# Reshaping a nanobody against a carrier domain

A serine at the start of a helix marked this site on a carrier domain-containing protein from Actinomycetes. Beyond it ran a largely hydrophobic helical face, bordered by an acidic loop. The binder was a 126-residue nanobody, numbered here sequentially along its chain. All structures were modeled, so every effect on binding is a prediction rather than a measurement.

Target sequence: MTTTEQTEAIRTQVRAYLTEELATPVADDLNIFGAGLANSLFTIQLVTYVERAFGVQVGTDELDEVHFCSVDAITAFVAAKPARSVA

Starting nanobody: QVQLVESGGGSVQAGGSLRLSCAASGNTSSILVVGWFRQAPGKEREGVAALEVADGNTYYADSVKGRFTVSLDNAKNTVYLQMNSLKPEDTALYYCAALVRLRGSGSPGRGLAIYWGQGTQVTVSA

In silico complex, binder last:
């Protein structure tokens, strides 16, 4: 699987998760915090989901809105991390 | 830097009530948000309720709205989850989590971390 194909697979999975959890379609570049769709409870849940679903760790200096504010941001963050297989 | 200890779990019949406690210690003045999460066997961990410490705003999952209430006792550095009208579907391991501003970050930008408790079991029998 090429890097482009891996990134698009991540994007598809993140889009599906956010659509389901926020109960509305989200454009890939929509800032979910700025749009009022995400709150403090969801922030903690989202970080936990990303770590588990993609086998990555969110480091101390990586937990910020820039990395988690949209489908595109989360996708880029995950794509930049070394993957660890869980299953 | 921040330690969280949950208590108050146990077994209860459907329709009953429990109150969970999340006692915080360490650098508690840096806590921004405290949340309750749960994980049932074979399911993903899900958010239940959260409280923003500075303004007291609260948030709830739809599945618990009207039944669960989160509150803060600043004097005891303790957050509570009052769980009423419990259902068998509420059976899970319950965790508290804190979103914390890290002390001593000398860099411009963002020093945030999430700390988790060890969990307390809630079992609701039919």
């Amino acid at each position: 699987m090429t890097t482009t194909e891996q990134t698009e697979a991540i994007r598809t999975q993140v889009r599906a998760y956010l659509t389901e959890e926020l109960a509305t379609p989200v454009a890939d570049d929509l800032n979910i915090f700025g749009a009022g769709l995400a709150n403090s409870l969801f922030t903690i849940q989202l970080v936990t989901y990303v770590e588990r679903a993609f086998g990555v760790q969110v480091g101390t200096d990586e937990l910020d809105e820039v990395h988690f504010c949209s489908v595109d941001a989360i996708t880029a963050f995950v794509a930049a991390k070394p993957a660890r297989s869980v299953a | 830097q921040v330690q969280l200890v949950e208590s108050g779990g146990g077994s209860v019949q459907a329709g009953g009530s429990l109150r969970l406690s999340c006692a915080a210690s360490g650098n508690t003045s840096s806590i921004l948000v405290v949340g309750w999460f749960r994980q049932a066997p074979g399911k993903e961990r899900e958010g239940v309720a959260a409280l923003e410490v500075a303004d007291g705003n609260t948030y709830y999952a739809d599945s618990v709205k009207g039944r669960f209430t989160v509150s803060l006792d600043n004097a005891k550095n303790t957050v509570y989850l009052q769980m009423n009208s419990l259902k068998p579907e509420d059976t899970a391991l319950y965790y508290c989590a804190a979103l914390v501003r890290l002390r001593g970050s000398g860099s411009p930008g963002r020093g945030l971390a999430i700390y988790w408790g060890q969990g307390t079991q809630v079992t609701v029998s039919a």

Initially, the nanobody's Glu52 hydrogen-bonded to that serine, Ser40. Its framework residues Phe37 and Trp116 covered the target's Ile44, while CDR3 reached the target loop bearing Thr60, Leu63 and Asp64. Each candidate carried changes to the nanobody and was compared with the incumbent, the best design up to that point.

## CDR3 beside the acidic loop

Leu112Lys made predicted binding much stronger and became the incumbent. The leucine had rested against the target's Leu63, whereas the lysine lay along its Gln57, and the nanobody's Trp116 gained contact with the target's Thr48. A flexible, positive side chain may have suited this polar, acidic neighborhood better.

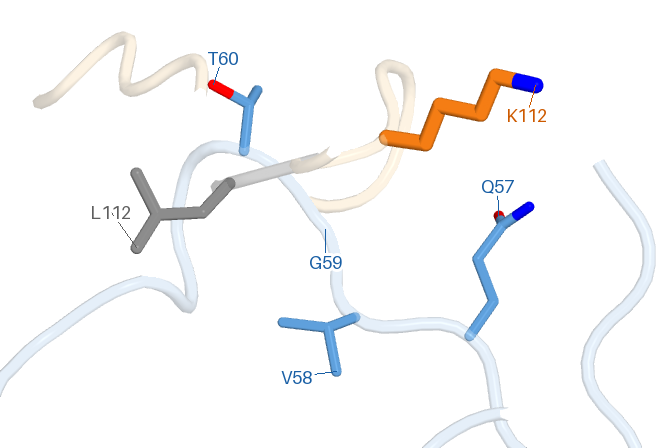
Leu112Lys near the target's Gln57 and Thr60, with the old binder overlaid on the new pose, the old side chain gray, the new one orange and target residues blue. The close-ups each come from a single predicted structure, whose polar contacts are dashed; the discussion ignores those that don't recur across predictions.

With Val100Pro, the candidate was expected to be a much weaker binder and was dropped. Valine had only grazed the target's Thr60 and Leu63, and proline still grazed Thr60. So small a difference explained little; proline may instead have distorted the backbone of CDR3.

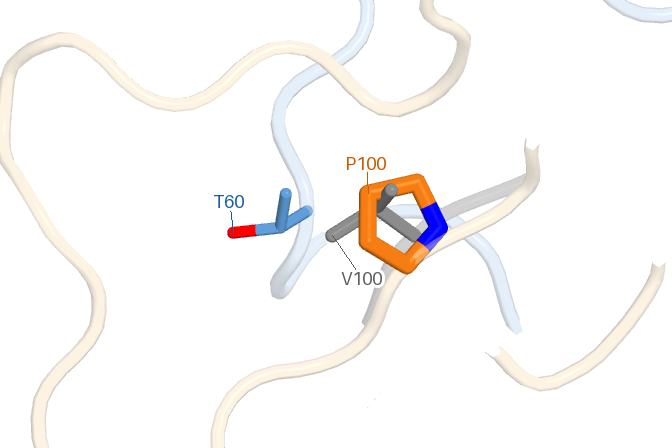
Val100Pro beside the target's Thr60.

## The start of the helix

Tyr59His left predicted binding essentially unchanged, so the incumbent stayed. The CDR2 tyrosine had leaned on the target's Asn39 and Ser40. Histidine kept the Asn39 contact and hydrogen-bonded to Ser40, suggesting that a smaller polar ring could serve equally well.

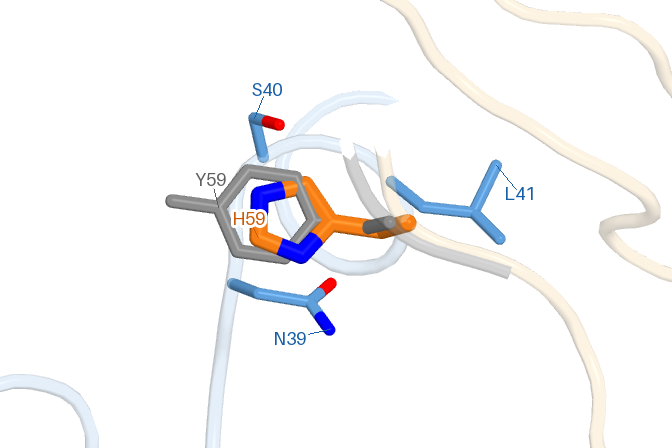
Tyr59His with the target's Asn39, Ser40 and Leu41.

Val33Thr + Tyr59Phe gave weaker predicted binding and was set aside. Thr33 in CDR1 added a hydrogen bond to the target's Ser40, while Phe59 exchanged Ser40 for the target's Leu41, and the pose shifted. The new bond evidently did not ensure a gain, though neither change could be blamed alone.

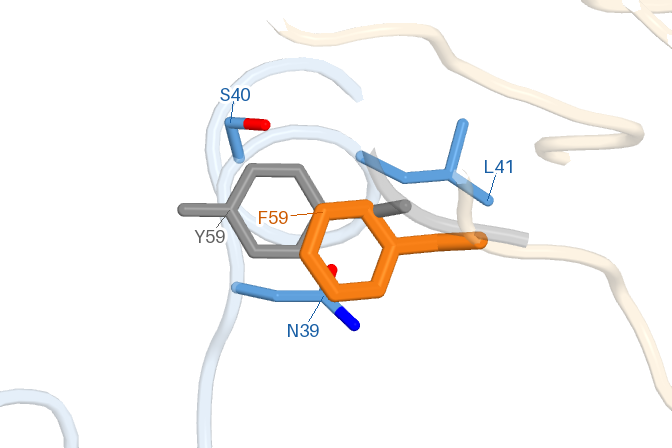
Tyr59Phe with the target's Asn39, Ser40 and Leu41.

Tyr59His + Leu99Met + Gly109Lys + Gly111Arg was expected to be a stronger binder and took over as incumbent. His59 met the target's Asn39 and Leu41; Met99 kept the target's Ile44 and Leu63 but lost Thr43; Lys109 merely brushed its Asp61. Where Gly111 had offered a backbone hydrogen bond to the target's Thr60, arginine both bonded to it and lay against it. That fuller contact and the added positive charge were plausible contributors, but neither was isolated.

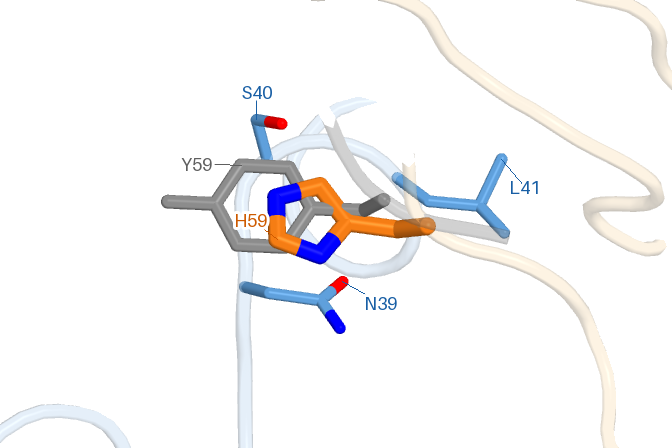
Tyr59His beside the target's Asn39, Ser40 and Leu41.

## Around Thr60 and Leu63

Predicted binding was much weaker for Arg111Gly + Lys112Leu, which was discarded. Gly111 lacked the arginine's hydrogen bond to the target's Thr60 and scarcely reached the loop. Leu112 kept what lysine now had, a backbone bond to Thr60 and contact with the target's Leu63, but the pair removed positive charge near acidic residues.

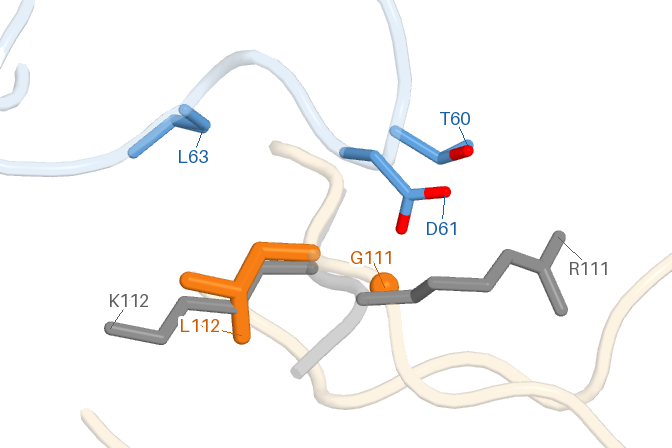
Arg111Gly and Lys112Leu near the target's Thr60, Asp61 and Leu63.

His59Tyr + Lys109Gly + Lys112Trp + Ala113Pro was expected to bind much more weakly and was not kept. The complex could not be modeled reliably, leaving the new contacts unknown. A bulky tryptophan followed by a rigid proline might have disturbed the backbone bond to the target's Thr60.

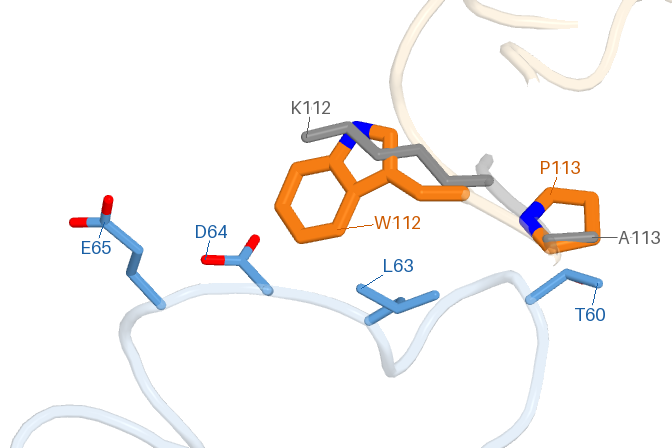
Lys112Trp and Ala113Pro, overlaid on the earlier pose, near the target's Thr60, Leu63, Asp64 and Glu65.

Lys112Leu alone weakened predicted binding, and lysine stayed. Both residues made the backbone bond to the target's Thr60 and touched its Leu63, so the contacts did not explain the difference, although charge might. The loss was smaller than when Arg111Gly accompanied it, suggesting that the arginine also contributed.

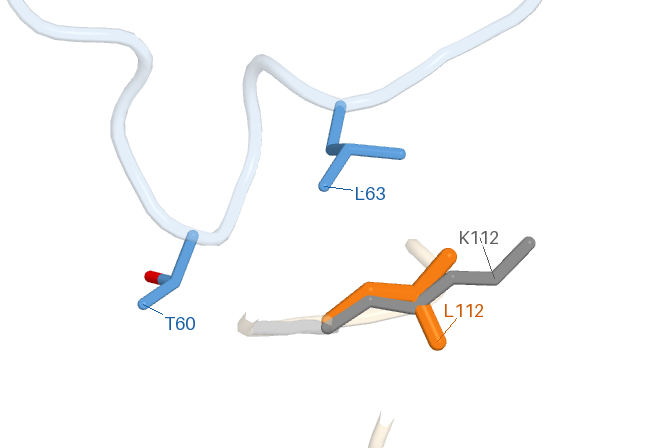
Lys112Leu beside the target's Thr60 and Leu63.

For Ala50Ile + Glu52Tyr + Arg110Phe + Lys112Leu, predicted binding fell sharply, and the incumbent stood. No dependable pose emerged. Ala50 had fitted against the target's Leu41 and Glu52 had bonded to its Ser40, so larger replacements may have crowded the helix while CDR3 lost charge.

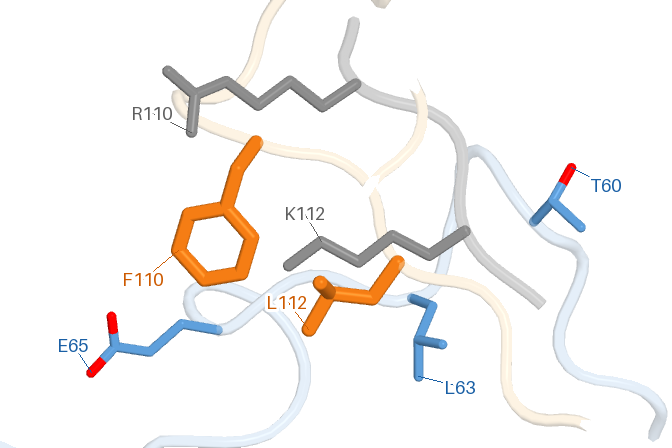
Arg110Phe and Lys112Leu near the target's Thr60, Leu63 and Glu65.

His59Arg + Arg110His + Arg111His + Ala113Leu was likewise expected to be a much weaker binder and was rejected. Its placement on the target was uncertain. It replaced the arginine bonded to the target's Thr60 and enlarged an alanine near its Leu63, but the cause could not be singled out.

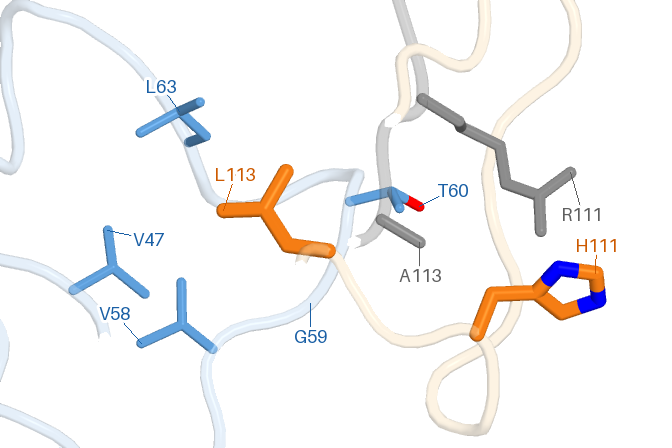
Arg111His and Ala113Leu near the target's Val47, Thr60 and Leu63.

## The helical face and its margins

Val33Leu + Glu52Gln + Met99Ile + Leu102Gly produced much weaker predicted binding and went no further. Leu33 gained the target's Thr43 and Ile44, and Ile99 gained its Val47. However, Gln52 lost the hydrogen bond to the target's Ser40, Gly102 all but left its Thr60, and the nanobody's Gly47 lost a backbone bond to the target's Gln45. Extra hydrophobic contact apparently could not offset these losses.

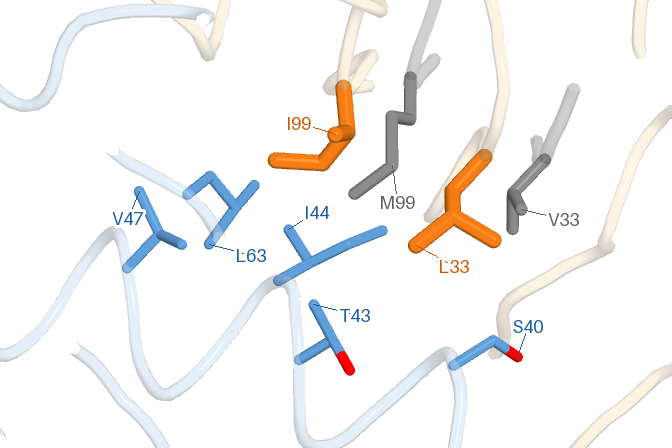
Val33Leu and Met99Ile against the target's Ser40, Thr43, Ile44, Val47 and Leu63.

Glu52Asp made no appreciable difference to predicted binding, and glutamate was retained. The shorter aspartate lay less closely against the target's Ser40 but preserved the hydrogen bond. A carboxylate able to reach the serine seemed to matter more than side-chain length.

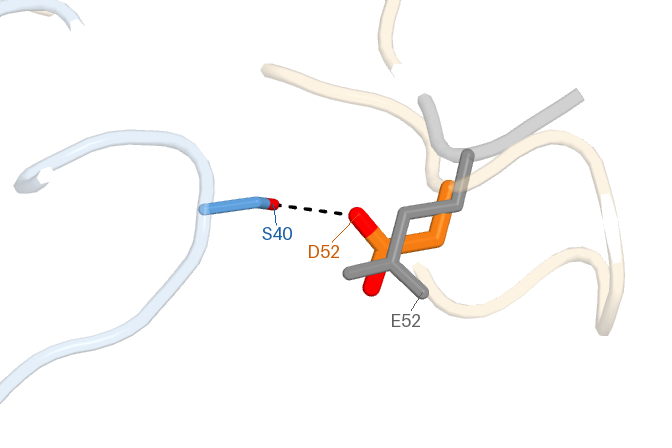
Glu52Asp beside the target's Ser40.

Asp55Ser + Ala113Lys strengthened predicted binding and became the incumbent. Position 55 in CDR2 had no stable target contact before or after, while Lys113 settled against the target's Thr60, which alanine had only skimmed. Both changes made the nanobody more positive, so the gain could have reflected charge, the new contact or both.

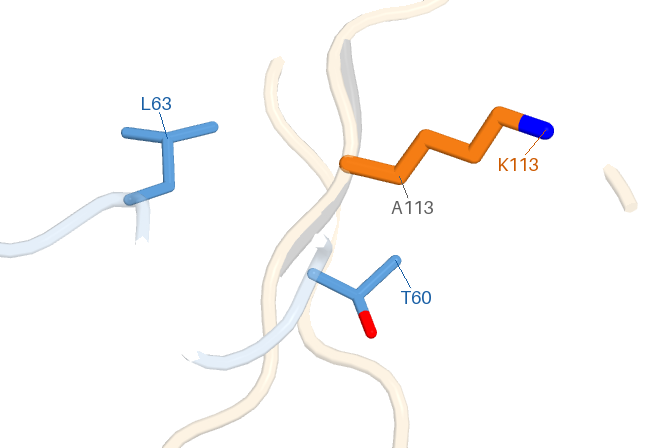
Ala113Lys with the target's Thr60 and Leu63.

After Met99Leu, predicted binding was about the same, and methionine remained. Leucine held on to the target's Leu63 but gave up its Ile44. Either hydrophobic side chain appeared adequate, perhaps because other nanobody residues already covered Ile44.

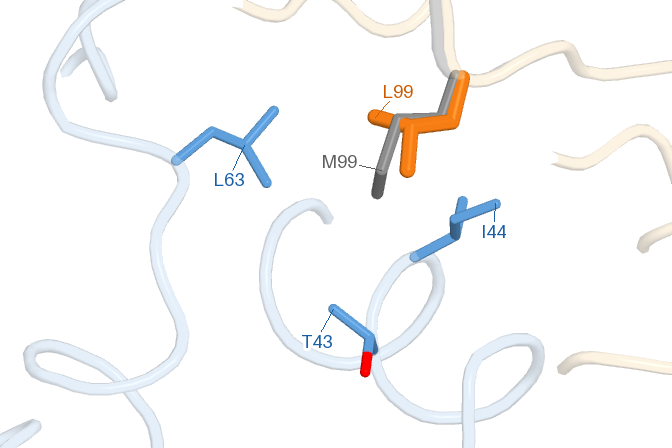
Met99Leu near the target's Thr43, Ile44 and Leu63.

## The loop from Thr60 to Glu65

Lys113Phe was expected to be a much weaker binder and was turned down. Lysine had lain against the target's Thr60; with phenylalanine, no trustworthy pose was found. Since uncharged alanine had been tolerated here, the rigid ring's bulk may have mattered beyond the lost charge.

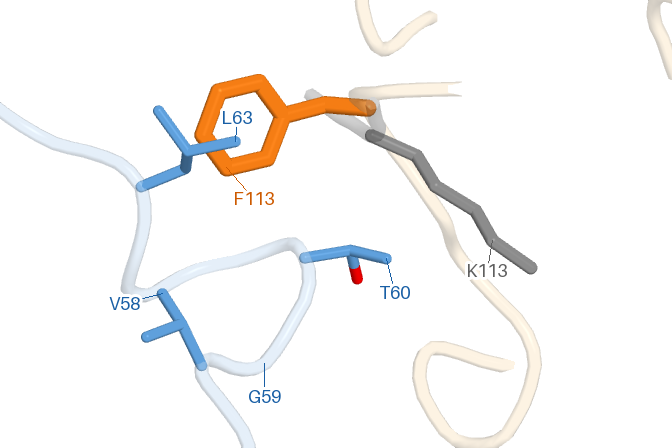
Lys113Phe, overlaid on the earlier pose, near the target's Val58, Gly59, Thr60 and Leu63.

His59Tyr + Lys109Gly + Arg111Gly + Lys112Leu led to weaker predicted binding, leaving the incumbent in place. Tyr59 lacked the hydrogen bond that histidine now made to the target's Asn39, and Gly111 largely lost the arginine's contact with its Thr60 and Asp61. Contacts at 109 and 112 were unchanged. The decline was milder than for Arg111Gly + Lys112Leu earlier, possibly because Lys113 now also met Thr60.

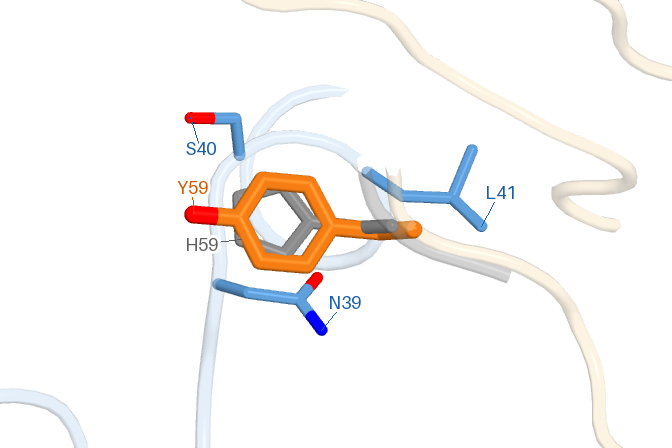
His59Tyr with the target's Asn39, Ser40 and Leu41.

With Ala50Phe + Leu102Glu + Arg110Lys + Arg111Leu, predicted binding was much weaker, and the candidate was abandoned. The pose moved: Phe50 met the target's Ile44 instead of Leu41, and Leu111 met its Glu65 instead of Thr60 and Asp61. Glu102 no longer held the target's Thr60, and Lys110 lacked the salt bridge that Arg110 had formed with its Asp64. Crowding at the helix and a less positive CDR3 were both possible causes.

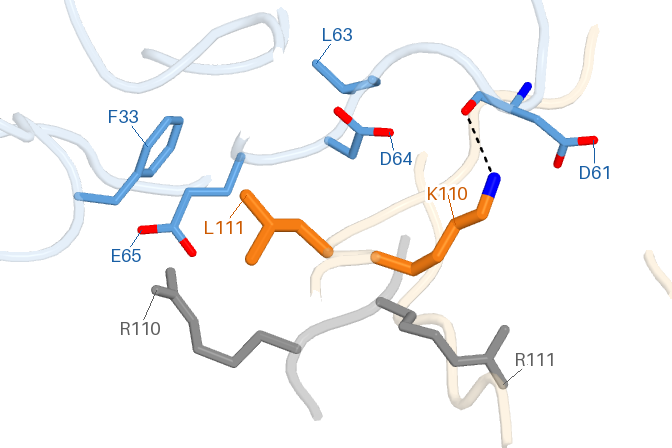
Arg110Lys and Arg111Leu near the target's Asp61, Leu63, Asp64 and Glu65, with the old binder overlaid on the new pose.

Arg110Lys by itself left predicted binding roughly level, so arginine was kept. The salt bridge to the target's Asp64 disappeared, and lysine only brushed its Thr60. That bridge therefore seemed dispensable, at least while the charge remained, and its loss alone was unlikely to explain the preceding result.

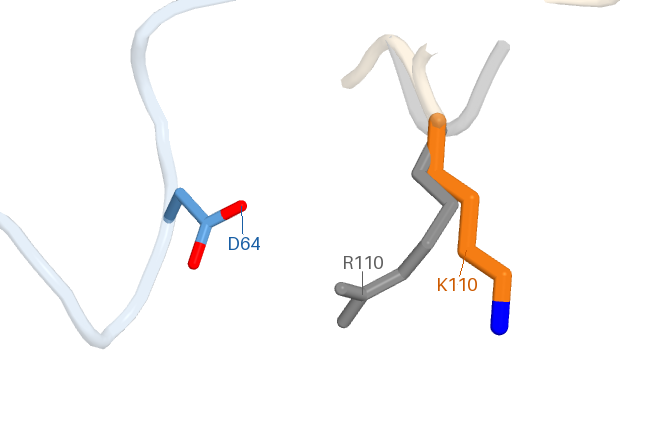
Arg110Lys beside the target's Asp64.

## The contacts around Ile44

Val33Thr + Ala97Val made predicted binding much weaker and was not adopted. Val97 pressed on the target's Ile44, which alanine had hardly reached, but Thr33 largely lost the valine's contacts with Ser40 and Ile44. The nanobody's Lys113 and Trp116 also lost the target's Thr60 and Thr48, respectively. Added bulk at 97 or polarity at 33 may have unsettled the fit.

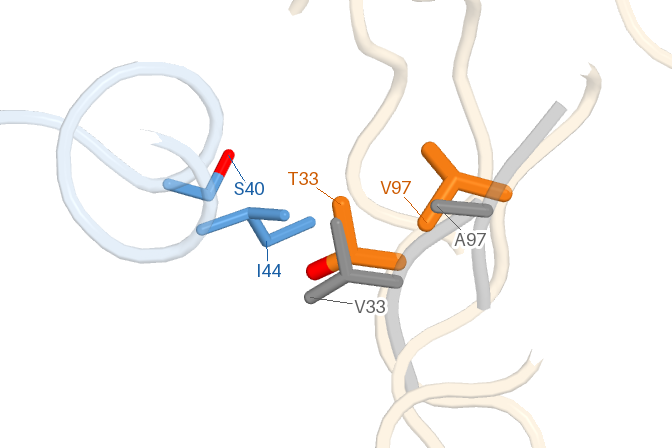
Val33Thr and Ala97Val near the target's Ser40 and Ile44.

## The complex as a whole

The best design carried Asp55Ser + Tyr59His + Leu99Met + Gly109Lys + Gly111Arg + Leu112Lys + Ala113Lys. It had a confidently modeled interface and was expected to be a much stronger binder than the starting nanobody.

Final sequence: QVQLVESGGGSVQAGGSLRLSCAASGNTSSILVVGWFRQAPGKEREGVAALEVASGNTHYADSVKGRFTVSLDNAKNTVYLQMNSLKPEDTALYYCAAMVRLRGSGSPKRRKKIYWGQGTQVTVSA

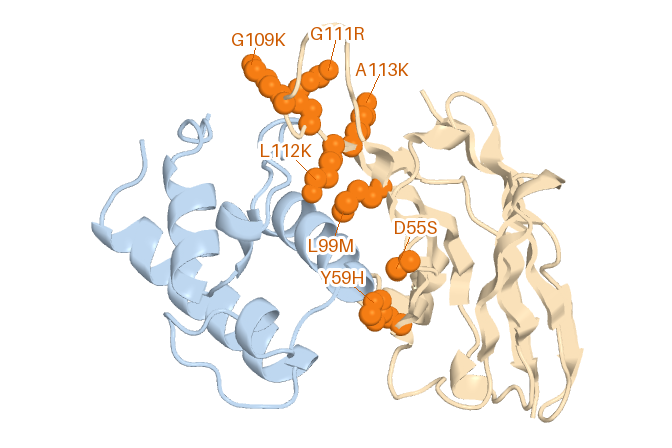
The final complex, with the target pale blue, the nanobody pale orange and side chains that differ from the start shown as orange spheres.

## What the target asked of a binder

Over the target's Leu41, Ile44, Val47 and Leu63, the predictions favored keeping a hydrophobic surface: the nanobody's Val33, Phe37, Ile114 and Trp116, with methionine or leucine at 99 and small alanines at 50 and 97. Near the target's Asn39 and Ser40, they supported glutamate or aspartate at nanobody position 52 and histidine or tyrosine at 59. The framework added a backbone bond from Gly47 to the target's Gln45 and a salt bridge from Glu44 to its Arg52, though neither position was varied.

Beside the target's Thr60 and its acidic neighbors, the predictions favored long, flexible, positive side chains in CDR3. The evidence was clearest for Lys112, indirect for Arg111 and shared with another change for Lys113; arginine or lysine served at 110. They argued against proline at 100, leucine at 112 and phenylalanine at 113. Threonine at 33, larger residues at 50 or 97 and the loss of Leu102 also warranted caution, although these appeared only alongside other changes.